# A minibinder against macrophage mannose receptor 1-like from Centroberyx

The surface that the binder covered on this macrophage mannose receptor 1-like protein ran across strands and loops rich in leucine, valine and glycine, with charged helical patches alongside. The 94-residue minibinder met it with two helices and the acidic loop between them. All structures here were modeled, so every effect on binding is a prediction and none was measured.

Target sequence, possibly one domain of the protein: MKTSIFQMLLMANVSTVFGKYVYVPDKKTWLDAQEHCRAHYTELAPVSSKRDQKKLRKAGAQLEQTWIGLYRDPDDTDWRWSGGGYASYMPWVDGEPNNDKEVEYYGSICWSCEPTGWNDLPESICQEFFCLNLMVVKEKKTWEEALQHCREQHTDLTSLVSETEVLLAQREIREAQTTEHVWTGLRYLGDRWLWVNGDPLYQAWSQGEEQQCPAWSQRCGAVSKEGEWESCDCQERLHFICD

Starting binder: MFDFEDIRDQERILAEYFNSIRDNAKDDDDDDPDEIFEIIKSLFDAFFDEALYDFDNGGGKDPRDVYDDFFDEATDIDDILDLFDKLFDRFEEE

The two are predicted to dock like this:
């Protein structure tokens, strides 16, 4: 009995997903991978912590080397994320980055290295890659309705756990021309703000402000087109981001 | 000031949050278990204090029946989640 060619194609070359990360099993140059992520998702993935890297591993299968959104200009010593911001978490493999041929300006995760770590490679190397996916939903819903919508699609209300992710959310909000504020997974429960998806809260809320007990009716977190966090009435109907 | 209908909404969201962090804690490479434990303990204290305030003002049942099971001696997440279930059951009986 012959397996259909359609089923074979679906099994052989399907992107896989974990949270906001998409594993793309196609091999592309760094710039072509970036273009692919921007066309189909949000951006070539930033990785801001060991926790983020573990999520990438969960999204992928049989990983060896993958592009991430890390790059630098030839004249600059600082590494940056595609989509904005400087990189500070960079667990390089011993001896990396070495820019050995003075053309290695792009960051890659070496999953097959022991231990797993990052290296710099030329743009022209074709590798599989990860995209970040932040999905703006232009249906005005209360916070809980938005959460239910995301979870019915097997996603969650987004957590934005780095400066780069906030910048990317801001870009998506502006491009989609959303409501002024957009729901996220940030919720006040008991004595604290939380990411409802369980991610640790890495100072996502107002930097430098004391965490105050919000007004009873303003216990849901939103982000503005300016990238600012705000507590809003959970019954407001806003656009929202699933991831 | 404590609204029992609002607490039911919080209970459902909180239960889903606990499931998420419990699933995360099953991985060896997940968050610091001690930090997760302290977050959950702090949340329990906050809801317990609200329940005690409500009881002292004539509402609900005395929540201290739940707490006398050595909450401060709990050693894992599941112990605290059981205490949460007991605490929320007292709200639902209202």
């Amino acid at each position: 009995m012959k397996t259909s060619i359609f089923q074979m194609l679906l099994m052989a070359n399907v992107s896989t997903v974990f949270g906001k990360y998409v594993y793309v099993p196609d091999k592309k140059t760094w710039l072509d991978a970036q273009e692919h992520c921007r066309a189909h998702y949000t951006e070539l993935a930033p990785v801001s912590s060991k926790r983020d890297q573990k999520k990438l591993r969960k999204a992928g299968a049989q990983l060896e080397q993958t592009w991430i959104g890390l790059y630098r200009d030839p004249d600059d010593t600082d590494w940056r994320w595609s989509g904005g911001g400087y990189a500070s978490y960079m667990p390089w493999v011993d001896g990396e980055p070495n820019n050995d041929k003075e053309v290695e300006y792009y960051g890659s995760i070496c999953w097959s290295c022991e231990p797993t770590g990052w290296n710099d490679l030329p743009e022209s190397i074709c590798q599989e890659f990860f995209c970040l996916n932040l999905m703006v939903v232009k249906e005005k819903k209360t916070w809980e309705e938005a959460l239910q919508h995301c979870r019915e699609q097997h996603t969650d209300l987004t957590s934005l756990v780095s400066e780069t992710e906030v910048l990317l959310a801001q870009r998506e909000i502006r491009e989609a021309q959303t409501t002024e504020h957009v729901w996220t997974g940030l919720r006040y429960l008991g004595d604290r703000w939380l990411w409802v998806n369980g991610d640790p809260l890495y100072q996502a809320w107002s930097q430098g402000e004391e965490q105050q007990c919000p007004a009873w009716s303003q216990r849901c977190g939103a982000v503005s087109k300016e990238g600012e966090w705000e507590s809003c009435d959970c019954q407001e109907r806003l656009h929202f981001i699933c991831d | 000031m404590f609204d029992f209908e609002d607490i039911r909404d919080q209970e459902r969201i909180l239960a889903e949050y606990f499931n998420s962090i419990r699933d995360n804690a099953k991985d060896d490479d997940d968050d610091d278990p001690d930090e997760i434990f302290e977050i959950i303990k702090s949340l329990f204290d906050a809801f317990f204090d609200e329940a005690l305030y409500d009881f002292d003002n004539g509402g609900g049942k005395d929540p201290r029946d739940v707490y006398d099971d050595f909450f401060d001696e709990a050693t894992d997440i599941d112990d605290i989640l059981d205490l949460f279930d007991k605490l929320f059951d007292r709200f639902e009986e209202e």

Each candidate was made by substitution in the binder and compared with the running best, initially the starting design.

## 1. R12N and E16L

Together, R12N and E16L in helix 1 were predicted to be neutral. Both gave up salt bridges, R12 with the target's E144 and E16 with its R151. N12 found no lasting partner, but L16 lay against target L147 and R151, and a few contacts appeared elsewhere. These gains may have offset the losses. The starting design remained the running best.

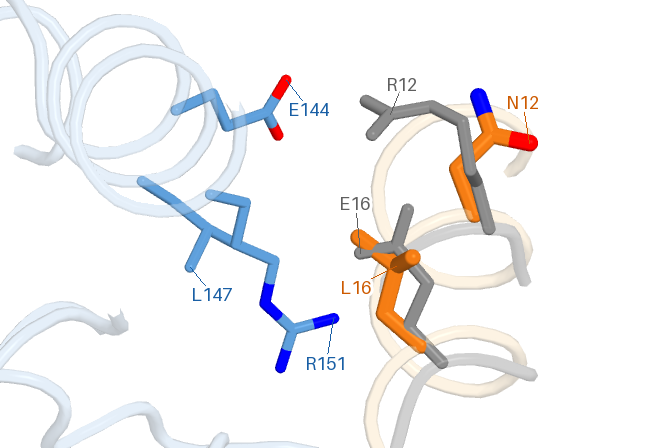
R12N and E16L beside target E144, L147 and R151, with old side chains gray, new ones orange and target residues blue. Here and below, any dashes link polar atoms that lie close in one sampled model; the text goes by what most predictions agree on, which may be fewer bonds.

## 2. D3G and Q10L

With D3G and Q10L, predicted binding was much weaker. Loop residue D3 had rested on the target's W216, and Q10 in helix 1 on its L189. Glycine removes a side chain and leucine removes a polar amide, but the candidate could not be placed reliably, and either change might have been responsible. Both were dropped.

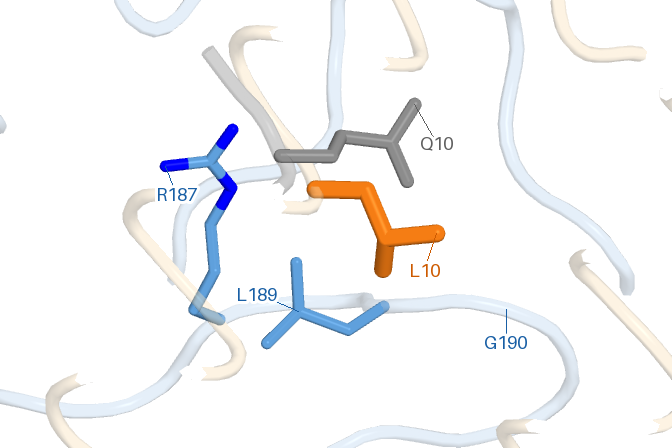
Q10L, laid onto the earlier pose, near target R187, L189 and G190.

## 3. S42K

S42K came out far behind in the prediction and was discarded. From helix 2, the serine had hydrogen-bonded to target D191 and R192. No trustworthy complex emerged with lysine, which was probably too long for that close polar contact and would have brought a positive charge near the arginine.

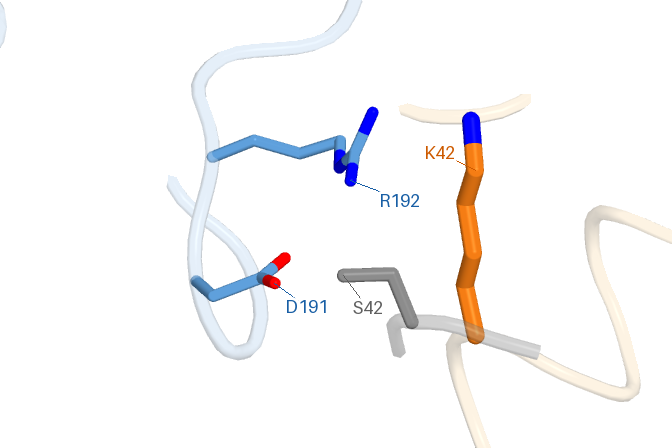
S42K, laid onto the earlier pose, beside target D191 and R192.

## 4. Y17W and L43T

The pairing of Y17W with L43T was predicted to be deleterious and was not kept. Y17 in helix 1 had covered the target's L194, V196 and G198, while L43 in helix 2 leaned on its R192. Tryptophan adds bulk, and threonine is shorter, more polar and less suited to a helix. The pose was uncertain, and the two effects could not be separated.

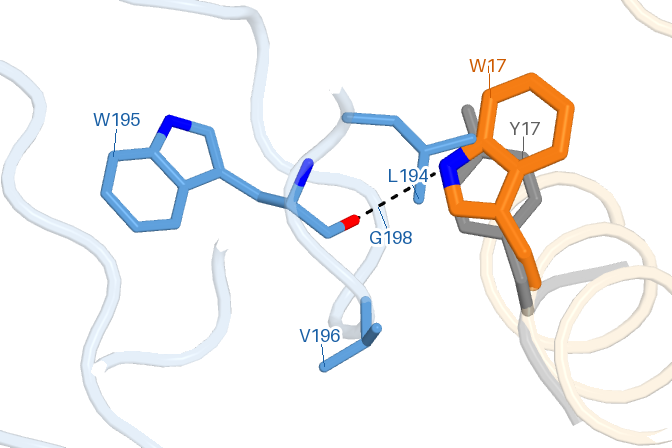
Y17W near target L194, W195, V196 and G198.

## 5. L43M

L43M left predicted binding about the same. Methionine kept the contact with target R192 and also reached L189 and L194, while binder D28 gained a salt bridge to target K54. A flexible nonpolar chain seemed to fit here, but the added contacts brought no clear advantage, and leucine stayed.

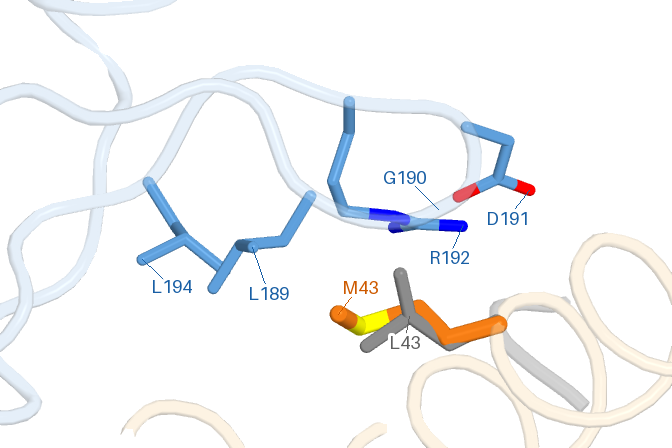
L43M among target L189, R192 and L194.

## 6. L14Q and D29Q

Predicted binding fell sharply with L14Q and D29Q, and neither was retained. L14 in helix 1 had made a hydrophobic contact with target L189. Loop residue D29 had touched target K54 and hydrogen-bonded to it through the backbone. Making the first polar or neutralizing the second could each have hurt, but the model offered no dependable pose to distinguish them.

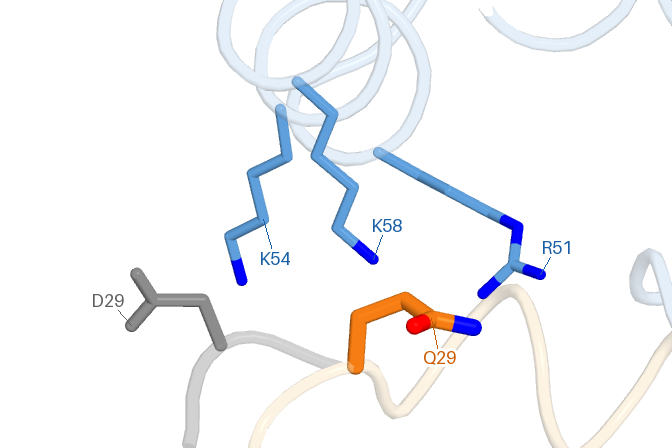
D29Q, laid onto the earlier pose, near target R51, K54 and K58.

## 7. S20T and L43A

The candidate carrying S20T and L43A came out behind in the prediction and was set aside. S20 in helix 1 had only grazed the target's V196, N197 and G198. Threonine might have crowded that loop, or alanine might have been too short to replace leucine against target R192. The binder's placement was too doubtful to say.

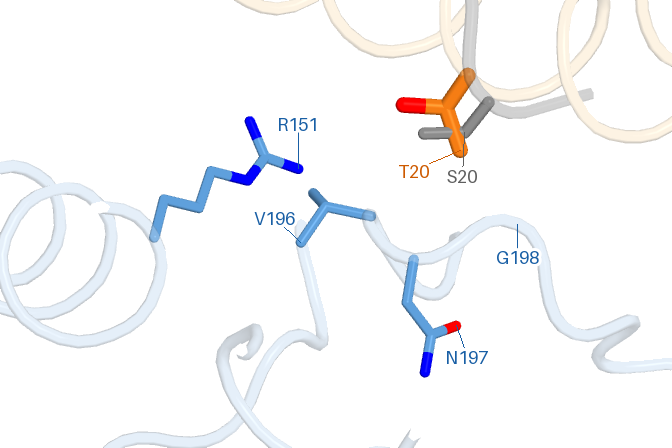
S20T near target R151, V196, N197 and G198.

## 8. Y17L and L43F

Y17L with L43F was predicted to be strongly deleterious. One substitution took the aromatic ring away from target L194, V196 and G198, and the other introduced a rigid ring where leucine had met target R192. Both side chains were hydrophobic, so shape may have mattered, although no convincing pose was found. The running best was unchanged.

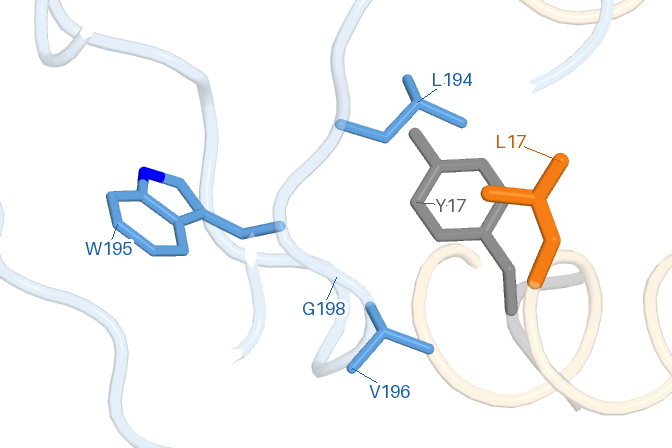
Y17L, laid onto the earlier pose, near target L194, V196 and G198.

## 9. Y17F and D31N

For Y17F and D31N, predicted binding was far weaker, and the pair was dropped. Chemically, both were small steps: position 17 lost its hydroxyl, and loop position 31 lost the charge behind its salt bridge with target R51. With the complex poorly defined, the cost could not be assigned to either.

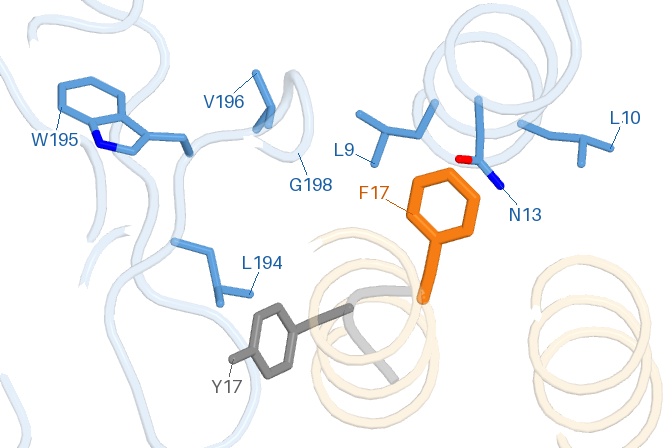
Y17F with nearby target residues, including L194, V196 and G198.

## 10. F2L and A46Y

F2L and A46Y came out far ahead in the prediction, and this candidate became the running best. Loop position 2 had no persistent target contact before or after. In helix 2, Y46 met target G190 and D191 as alanine had, plausibly covering more of the backbone that glycine leaves exposed.

Elsewhere, binder Q10 and S20 gained hydrogen bonds to the backbone of target G190 and V196, respectively, and I13 reached target R187. Binder D9 also no longer sat close to the like charge of target E144. This suggested a better seating of helix 1, though neither substitution was tested alone.

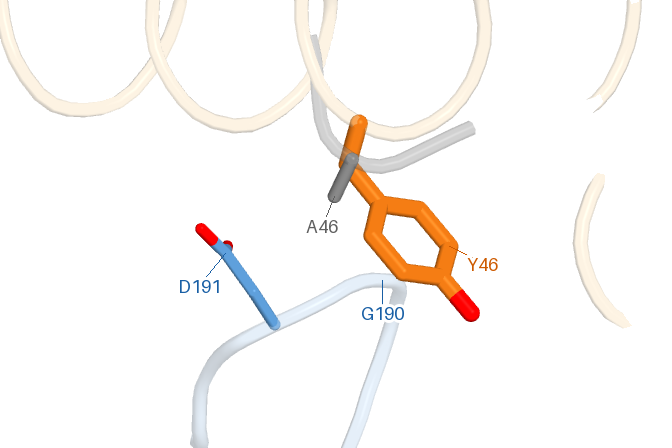
A46Y beside target G190 and D191.

## 11. D30Y and L43A

Combining D30Y with L43A made predicted binding much weaker, so neither was carried forward. D30 had only brushed target K54, but tyrosine removed a negative charge near that lysine. Alanine again shortened the side chain facing target R192. No reliable pose resulted, and although both L43A candidates had now fallen behind, each carried a second change.

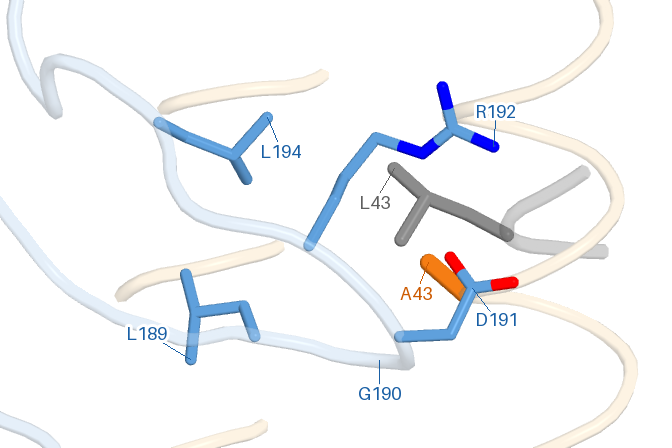
L43A near target L189, R192 and L194.

## 12. Q10I and D30N

Q10I plus D30N was predicted to be highly deleterious and was discarded. In the running best, Q10 touched target L189 and hydrogen-bonded to the G190 backbone, a bond no isoleucine side chain can make. D30N took away a charge near target K54. Either loss was a plausible cause, and the uncertain pose did not settle it.

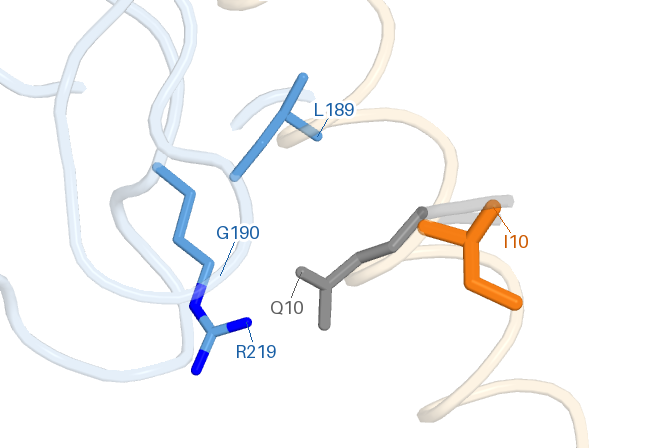
Q10I, laid onto the earlier pose, near target L189, G190 and R219.

## 13. Y17E

On its own, Y17E came out far behind in the prediction, and tyrosine stayed. The binder no longer settled into a credible pose. Glutamate would have replaced a broad ring with a charge against target L194, V196 and G198, which probably could not compensate for its loss of water.

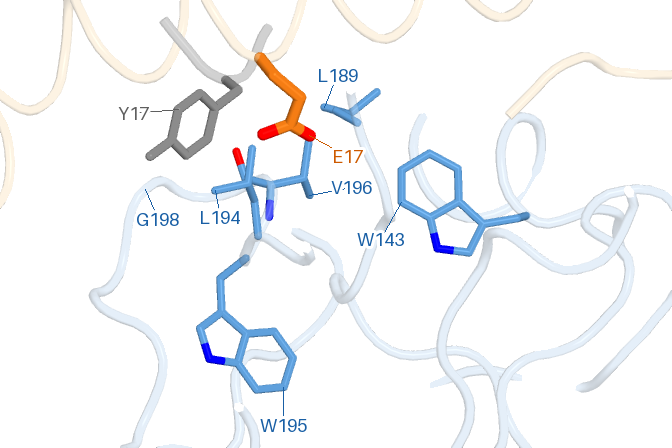
Y17E, laid onto the earlier pose, near target L189, L194, V196 and G198.

## 14. S20L

Predicted binding dropped steeply with S20L, which was not kept. The serine had hydrogen-bonded to the backbone of target V196 and rested against N197. Leucine lacks the hydroxyl and needs more room, which may explain why no well-defined complex was obtained.

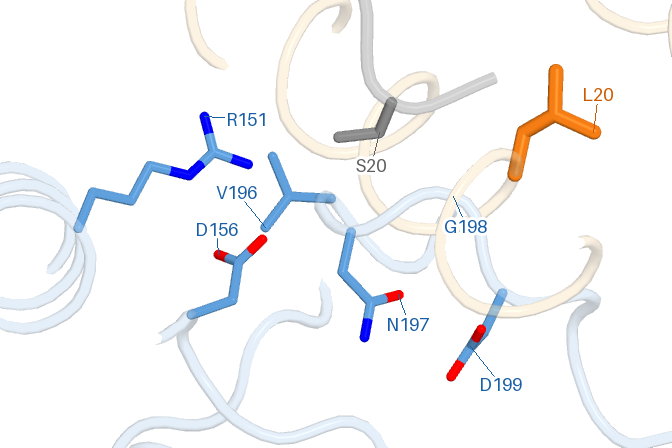
S20L, laid onto the earlier pose, near target R151, V196, N197 and G198.

## 15. I21V

I21V in helix 1 was predicted to be neutral. The shorter valine only skimmed target G198, where isoleucine had sat firmly, while binder N24 gained a hydrogen bond to the backbone of target N197. The position apparently tolerated a slightly smaller side chain, but the running best kept isoleucine.

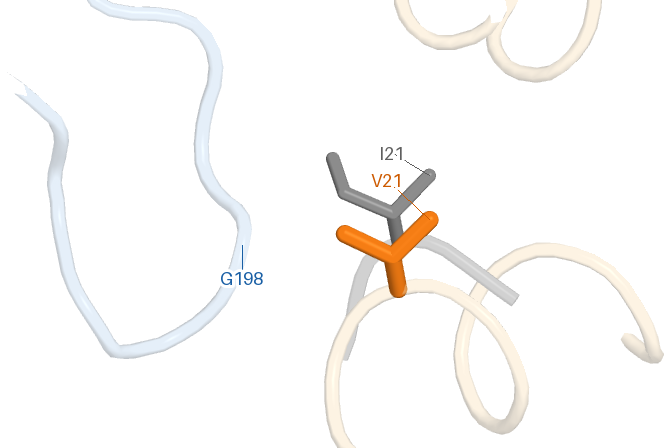
I21V beside target G198.

## 16. E16I

E16I was predicted to be strongly beneficial and joined F2L and A46Y in the running best. Glutamate had lain against target R151 and formed a salt bridge with it, whereas isoleucine made only light contact with L147, R151 and V196. Those contacts did not explain so large a gain. A nonpolar side chain may have been cheaper to bury here; leucine had been neutral, but in combination with R12N and in an earlier design.

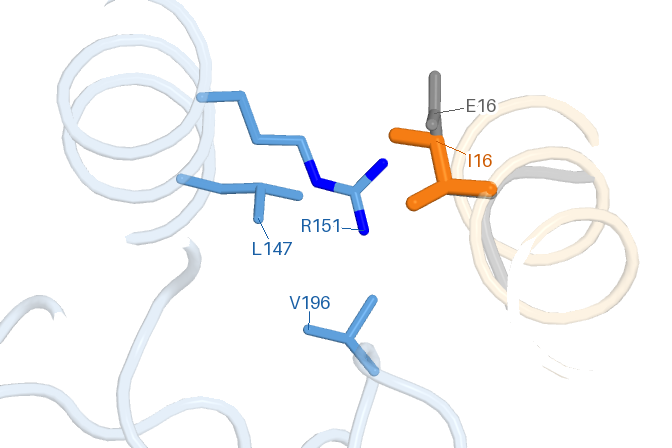
E16I near target L147, R151 and V196.

## 17. Y17W and E50Q

Y17W with E50Q came out about level in the prediction and was not adopted. Tryptophan kept target L194 and V196 but lost G198, and position 50 in helix 2 had no stable target contact in either form. Binder A15, F18 and F84 picked up the target's F6, while binder D27 lost target K58. Tryptophan could thus be accommodated, hinting that L43T or the earlier background had contributed to the setback in candidate 4.

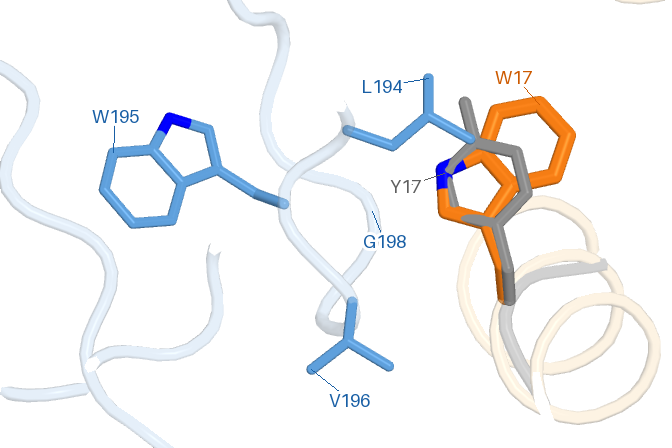
Y17W, with the old binder laid onto the new pose, near target L194, V196 and G198.

## What this target wants from a binder

The best design overall was candidate 16, carrying F2L, E16I and A46Y. Its modeled interface was confident, and its predicted binding was far stronger than that of the starting design.

Final binder: MLDFEDIRDQERILAIYFNSIRDNAKDDDDDDPDEIFEIIKSLFDYFFDEALYDFDNGGGKDPRDVYDDFFDEATDIDDILDLFDKLFDRFEEE

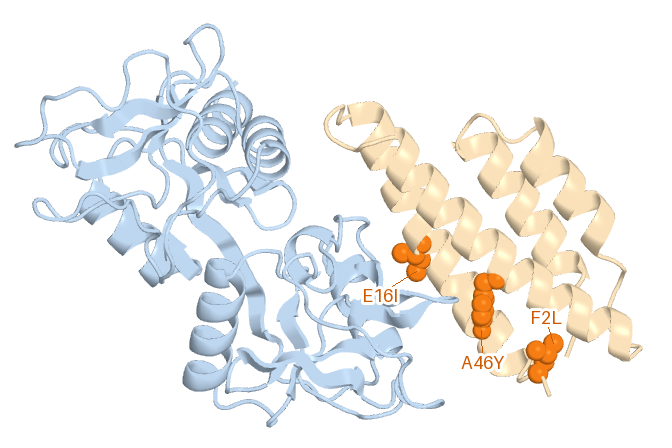
The final complex, with the target pale blue, the binder pale orange and side chains that differ from the start as orange spheres.

The predictions favored a largely nonpolar face on helix 1, with I13 and L14 against target L189 and an aromatic residue at 17 over target L194 and V196. They preferred isoleucine to glutamate at 16 and tolerated isoleucine or valine at 21. On helix 2, they accepted leucine or methionine at 43 beside target R192, and the best design set Y46 and F47 against target G190, with the tyrosine's benefit seen only alongside F2L.

Around these, the favored design kept specific polar contacts: Q10 to the target's G190 backbone, R12 to its E144, S20 now to its R151, and S42 to its D191 and R192. The binder's D29, D30 and D31 formed salt bridges with target K54 and R51.

The clearest things to avoid, each predicted to be very costly alone, were glutamate at 17, leucine at 20 and lysine at 42. The predictions also argued against making Q10 hydrophobic, making L14 polar, shortening L43 or neutralizing the acidic loop, though that evidence came only from paired substitutions.